Interviewer: The target is aminoglycoside N(6')-acetyltransferase type 1 from Pseudomonadota, an antibiotic resistance enzyme. The site spans strands and loops bearing aromatic, aliphatic and charged side chains.

The target sequence is: MRALLWPGDHELEIGAHFDGGPATAAVFVVDLGDGRLGGFIEVGARAYAEGCDTSPVAYVEGWWVDEDLRRKGVGAALMRAGEAWARERGFAEIASDALIENAVSLAAHRALGFQEIERIVCFAKAL

The starting nanobody is: QVQLQESGGGLVQPGGSLRLSCAASGTSRRLRYMGWYRQAPGKERELVASIFSFGGIYYAESVEGRFTISRDNVKNTLYLQMNSLKPEDTAMYYCRDYLTESWGQGTQVTVSS

Structure prediction before any mutation:
Amino acid sequence: MRALLWPGDHELEIGAHFDGGPATAAVFVVDLGDGRLGGFIEVGARAYAEGCDTSPVAYVEGWWVDEDLRRKGVGAALMRAGEAWARERGFAEIASDALIENAVSLAAHRALGFQEIERIVCFAKAL
Amino acid sequence: QVQLQESGGGLVQPGGSLRLSCAASGTSRRLRYMGWYRQAPGKERELVASIFSFGGIYYAESVEGRFTISRDNVKNTLYLQMNSLKPEDTAMYYCRDYLTESWGQGTQVTVSS
Repeated sequence: MRALLWPGDHELEIGAHFDGGPATAAVFVVDLGDGRLGGFIEVGARAYAEGCDTSPVAYVEGWWVDEDLRRKGVGAALMRAGEAWARERGFAEIASDALIENAVSLAAHRALGFQEIERIVCFAKAL
Repeated sequence: QVQLQESGGGLVQPGGSLRLSCAASGTSRRLRYMGWYRQAPGKERELVASIFSFGGIYYAESVEGRFTISRDNVKNTLYLQMNSLKPEDTAMYYCRDYLTESWGQGTQVTVSS
């Protein structure tokens, strides 16, 4: 699956990639064609996400854009691809998270229509 | 402050194999999005392989079928198995964590007769 991101100065292609991953998740990548990975988004499903009314809910597990390509709409295009994947599979909601100190990611989420629901401290213990 | 340290590089003849390791430390967080890059003299750093949170893998075309990326979440260690090595695989190999944008210091791989 390929899409043009930028009609104009540059043509960036987003391709879905599913090698080795579960069928209930997808990775979309921006391949620059010159040996560089311009960015990616991984989307999957979670049984529950705070602030969502449906289950399962689509979930953005990772979202990264190479520093050289930031502020050029690549992040938004990746999110649109993840959202389209979710809509095609019947998800009504998509959720995400970011580190509290990552102001760039927080601002990018808000710009793309996500609402901040809560801030949490996570604990884990090995058994 | 994530710290990444590569090892396993060396000199090998064409057709040989090497296994690179990248140990991660300085965090209690699981590093879910990682990759290997390489840089030959006079060239830009290029992607070799990436591994994603759910185990999806992305390979550069030039290494697909010869290289295998994997990881051990218990040891917090990323691996690159390199088989059927060619002289054009000669480069400094770097481990990367995407979300923290951290790089290792690199390990040299030299493929020469």

Designer: All structures and outcomes here are computed predictions, not measurements. Numbering runs sequentially along each chain, with no antibody scheme. Residues are the binder's unless I assign them to the target.

Interviewer: What do Y33L in CDR1, F52A in CDR2 and Y98L in CDR3 do together?

Designer: The predicted effect is strongly negative. All three original rings lie against target Phe40, and Tyr33 hydrogen-bonds to target Glu42. The mutant cannot be placed reliably, perhaps because so much aromatic surface disappears. The start remains our working design, the reference until a round improves on it.

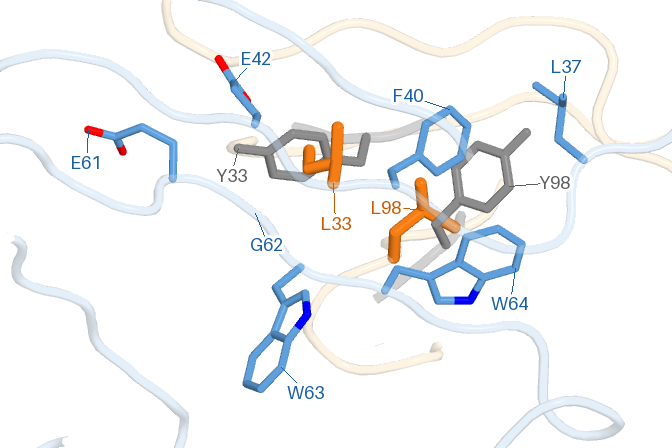
Y33L and Y98L near target Phe40, Glu42 and Trp64, with old side chains gray, new ones orange and target residues blue. Throughout, dashed lines are the polar contacts of just the one model drawn; the discussion ignores those that don't recur across predictions.

Interviewer: And Y33F with F52V and S53A?

Designer: That is expected to be a weaker binder. Phe33 keeps the ring's packing without its hydrogen bonds, and Ala53 keeps a backbone bond. Val52 leaves target Val27 and Phe40 for Phe18 and Glu42, possibly uncovering a hydrophobic patch.

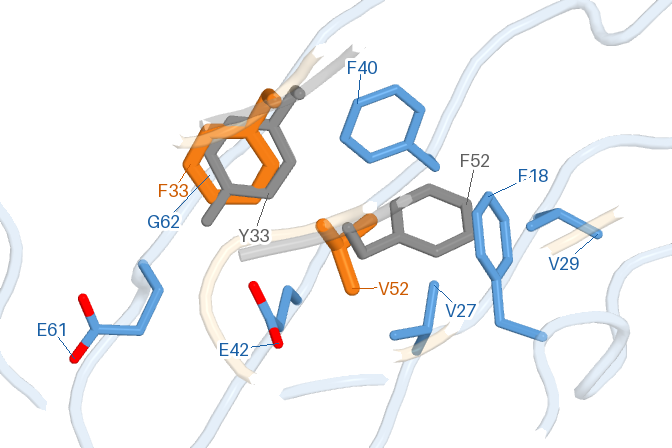
Y33F and F52V near target Phe18, Val27, Phe40 and Glu42.

Interviewer: What about G56T in CDR2?

Designer: The predicted effect is positive, and it enters the working design. Glycine only grazes the target loop around Gly20, whereas threonine rests against target His17, Phe18 and Val27. Its small branched side chain probably fills unused space.

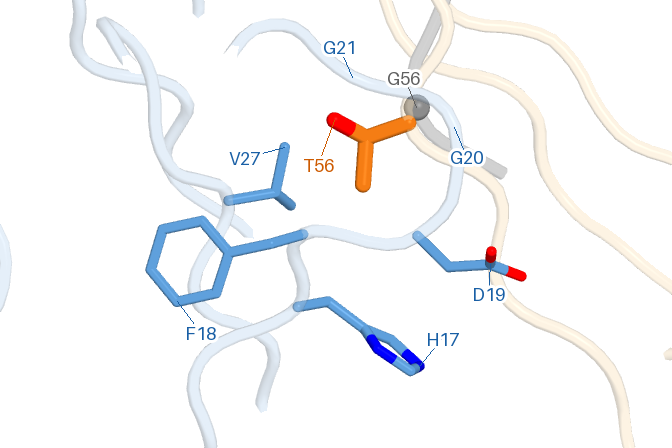
G56T near target His17, Phe18 and Val27.

Interviewer: How does Y33L with T56R fare?

Designer: It is expected to be a much weaker binder. Leu33 retains only target Phe40, losing Glu42, Glu61 and Gly62. Arg56 hydrogen-bonds to the target backbone at Phe18, Pro22 and Ala25 but leaves His17. Either mutation could be responsible.

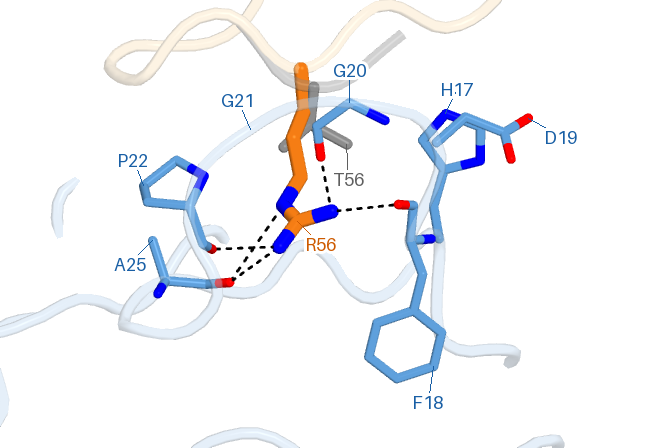
T56R near target His17, Phe18, Pro22 and Ala25.

Interviewer: Suppose Y33F comes with I57T in CDR2 and L99M in CDR3?

Designer: A stronger binder is expected, and all three carry forward. Leu99 hardly reaches target Trp64, while flexible methionine nestles against both that ring and target Phe40, a plausible but unisolated source of the gain. Thr57 keeps the backbone bond to target Asp19. Phe33 preserves its packing, so the tyrosine's hydrogen bonds appear dispensable.

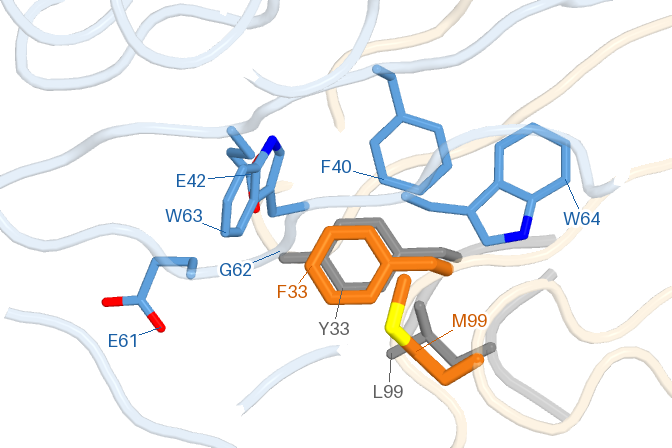
Y33F and L99M near target Phe40, Glu42 and Trp64.

Interviewer: What does R32K do in CDR1?

Designer: The predicted effect is neutral, so Arg32 stays. Lysine loses the salt bridge and hydrogen bond to target Glu61, but also escapes the like charge of target Arg46. Those changes may cancel.

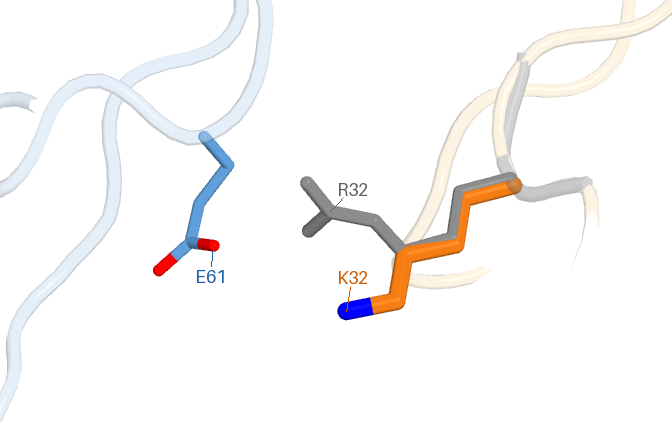
R32K near target Glu61.

Interviewer: And F54Y in CDR2?

Designer: Predicted binding is essentially unchanged, and Phe54 stays. Tyrosine keeps the contacts with target Pro22, Ala25, Glu42 and Glu61, adding Gly44 and a hydrogen bond to Glu61. That bond may merely repay the cost of displacing water.

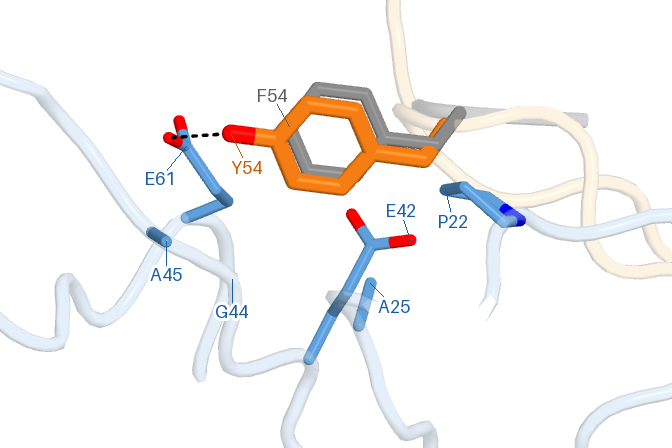
F54Y near target Pro22, Glu42, Gly44 and Glu61.

Interviewer: This round pairs S50T and T57V, both in CDR2. What happens?

Designer: The predicted effect is neutral, and neither is kept. Thr50 meets target Leu37 more fully than serine does. Val57 adds packing against target Asp19 and retains the backbone bond, which needs no particular side chain.

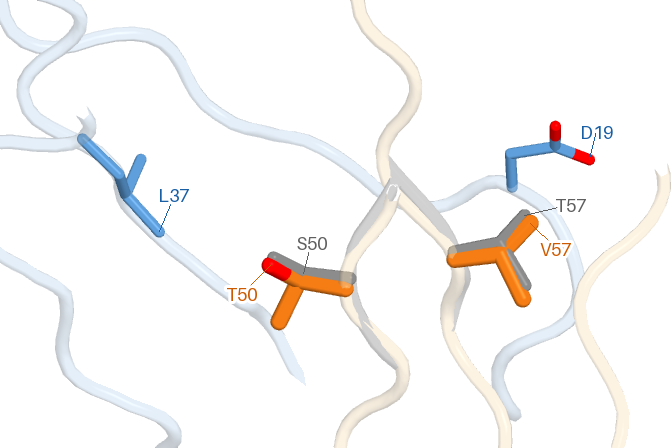
S50T and T57V near target Leu37 and Asp19.

Interviewer: What comes of F52L with M99F?

Designer: A much weaker binder is expected. Leu52 still covers target Val27 and Phe40 and adds Glu42, but Phe99 abandons target Phe40 and Trp64 for target Ala98 and Leu99. Framework Leu47 also loses its backbone bond to target Gly35. The binder seems to shift, though neither mutation can be blamed alone.

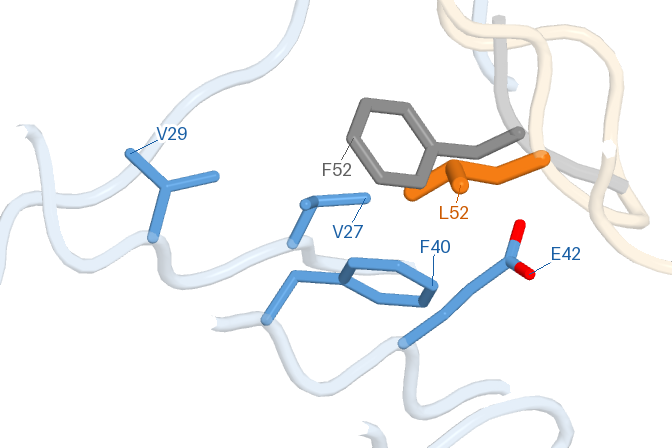
F52L near target Val27, Phe40 and Glu42.

Interviewer: What about F54L with Y58L, both in CDR2?

Designer: Similar binding is expected, so the working design stands. Leu54 reproduces the phenylalanine's contacts. Leu58 keeps target His17 but gives up Val29 and the hydrogen bond to Asp31. The contacts don't explain why that costs so little.

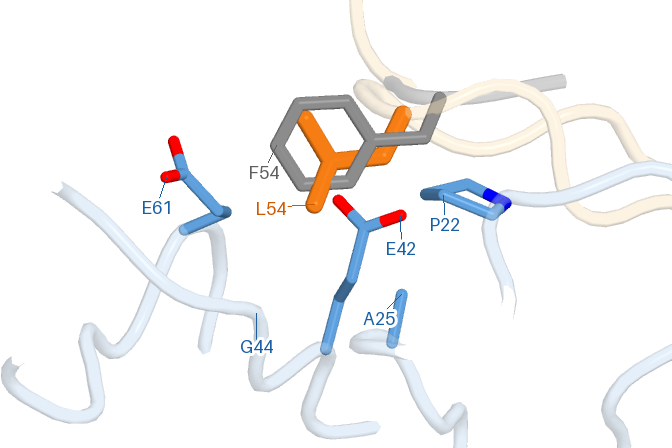
F54L near target Pro22, Ala25, Glu42 and Glu61.

Interviewer: This round combines R29M in CDR1, Y58K, and R96K in CDR3. How does it fare?

Designer: The predicted effect is negative. Met29 loses the arginine's contact with target Leu99. Lys58 replaces the hydrogen bond to target Asp31 with a salt bridge, and Lys96 lies more fully against target Trp64. Holding a charge beside hydrophobic target Val29 and Leu37 may cost Lys58 more than the bridge repays, but the other mutations could matter too.

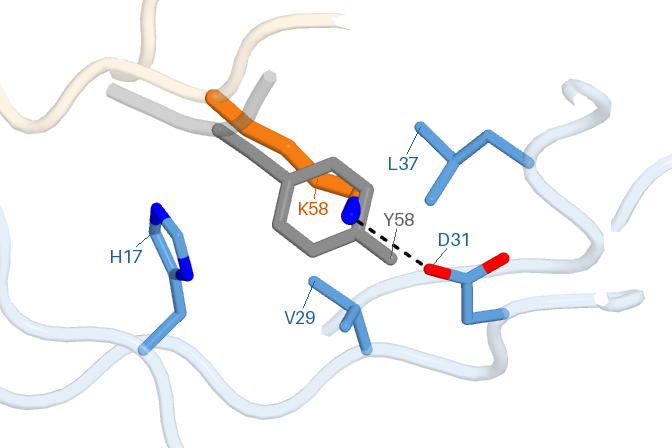
Y58K near target His17, Val29, Asp31 and Leu37.

Interviewer: And S50G on its own?

Designer: It is expected to be a far weaker binder. Serine only brushes target Leu37, and glycine makes no lasting contact, yet Phe33 loses its packing against target Glu42, Glu61 and Gly62. The effect looks indirect: glycine's flexibility may loosen the structure that positions the binding loops.

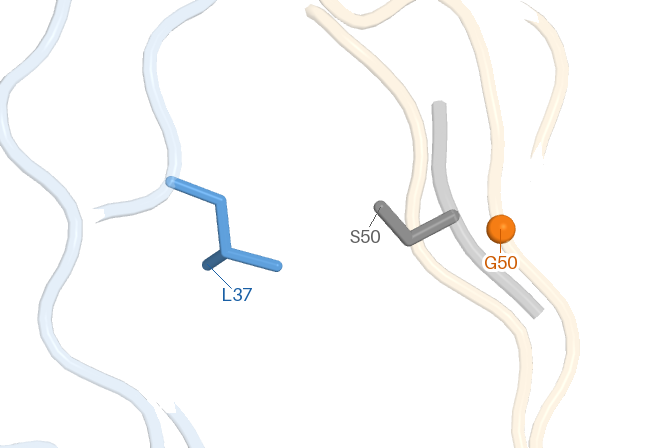
S50G near target Leu37.

Interviewer: What do F54H, Y58V and R96W do together?

Designer: Their predicted effect is strongly negative. His54 gains a hydrogen bond to target Glu42 but leaves Pro22 and Glu61. Val58 keeps only target His17, and Trp96, like the arginine, scarcely meets target Trp64. Thinner packing at two CDR2 positions may add up, while the bulky tryptophan brings no new contact.

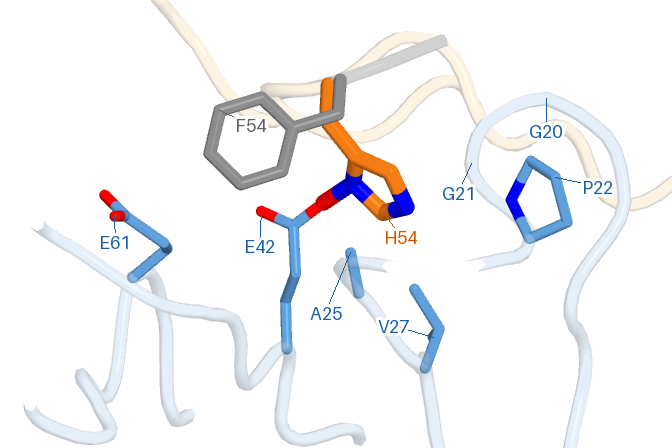
F54H near target Pro22, Ala25, Glu42 and Glu61.

Interviewer: How about E101H in CDR3?

Designer: Little change in binding is predicted, and Glu101 stays. Glutamate hydrogen-bonds to target Trp64 and forms a salt bridge with target Arg70. Histidine instead rests against target Trp64 and Glu67, hydrogen-bonding to the latter. The salt bridge therefore seems unnecessary.

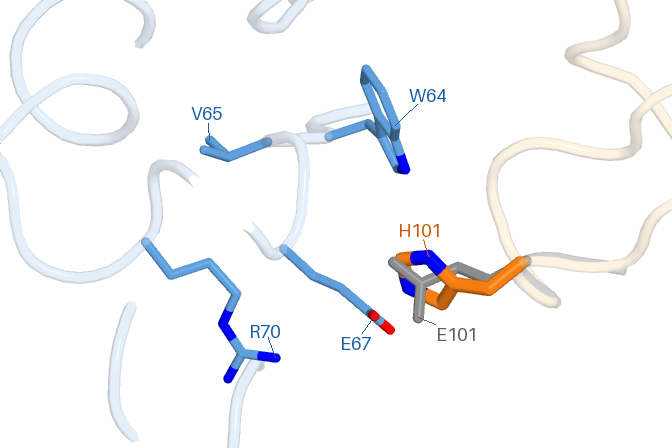
E101H near target Trp64, Glu67 and Arg70.

Interviewer: What happens with Y98R?

Designer: A far weaker binder is expected. Tyrosine spans target Leu37, Phe40 and Trp64, whereas arginine misses Leu37. Neighbouring Met99 loses both target rings, and Glu101 loses its salt bridge. A flexible, charged chain probably substitutes poorly for a broad ring on this hydrophobic patch.

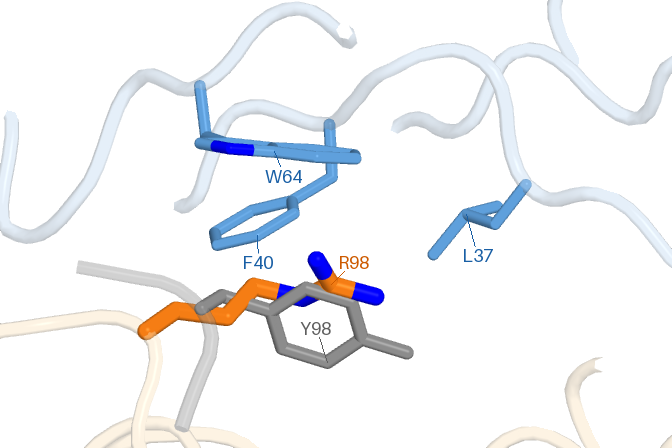
Y98R near target Leu37, Phe40 and Trp64.

Interviewer: And S50F with Y98L?

Designer: Here the predicted effect is negative. Leu98 holds target Phe40 and Trp64 but also misses Leu37, and Phe50 finds no consistent partner. Leucine may be too small to span the patch, although the added bulk at position 50 could contribute.

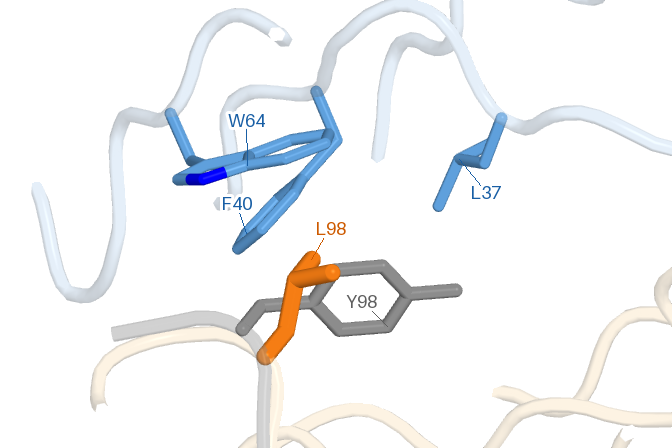
Y98L near target Leu37, Phe40 and Trp64.

Interviewer: This round pairs F54L with E101N. What is the result?

Designer: The predicted effect is positive, and both join the working design. Leu54 keeps target Pro22, Glu42 and Glu61 but drops Ala25. Asn101 gives up the bonds to target Trp64 and Arg70, while Arg96 settles against that tryptophan. F54L was part of a neutral pair earlier, so removing the charge may help, but neither mutation is isolated and the contacts don't clearly explain the gain.

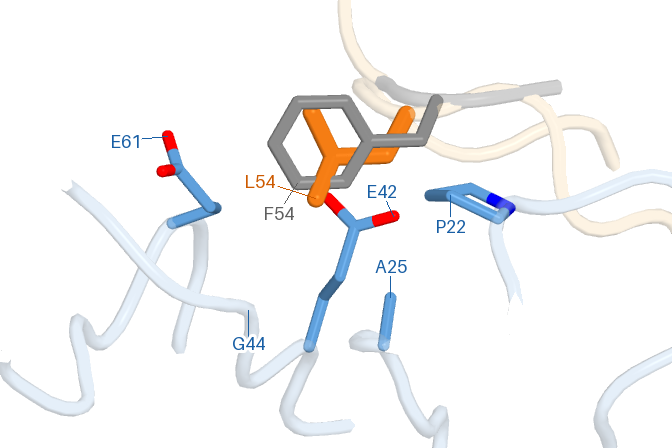
F54L near target Pro22, Glu42 and Glu61.

Interviewer: Which design is best overall?

Designer: The one carrying Y33F, F54L, G56T, I57T, L99M and E101N. It is expected to be a much stronger binder than the start, and its interface is confidently predicted.

Its sequence is: QVQLQESGGGLVQPGGSLRLSCAASGTSRRLRFMGWYRQAPGKERELVASIFSLGTTYYAESVEGRFTISRDNVKNTLYLQMNSLKPEDTAMYYCRDYMTNSWGQGTQVTVSS

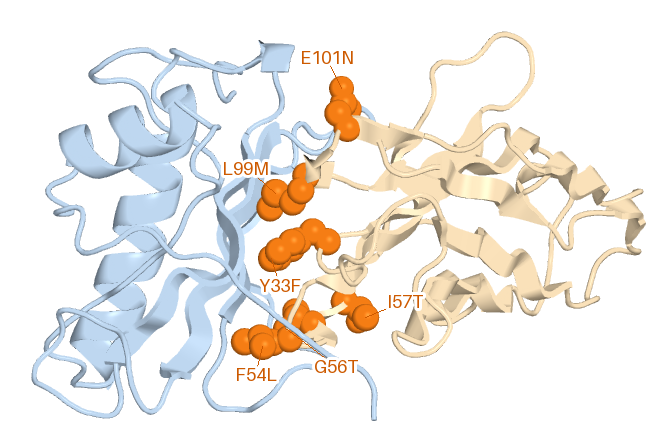
The whole final complex, with the target pale blue, the binder pale orange and side chains that differ from the start as orange spheres.

Interviewer: So what does this target want from a binder?

Designer: The predictions favor aromatic rings at positions 33, 52 and 98 around target Phe40, with Tyr98 also reaching target Leu37 and Trp64, and methionine alongside at 99. They favor threonine over glycine at 56, against target His17, Phe18 and Val27, and serine or threonine at 50. Position 54 accepts leucine, phenylalanine or tyrosine, while 57 holds target Asp19 mainly through its backbone. Tyrosine or leucine serves at 58, and salt bridges from 32 and 101 appear optional.

They most clearly disfavor glycine at 50 and arginine at 98. Every design that replaces a ring at 33, 52 or 98 with an aliphatic side chain is also predicted to bind more weakly, though each carries other mutations too.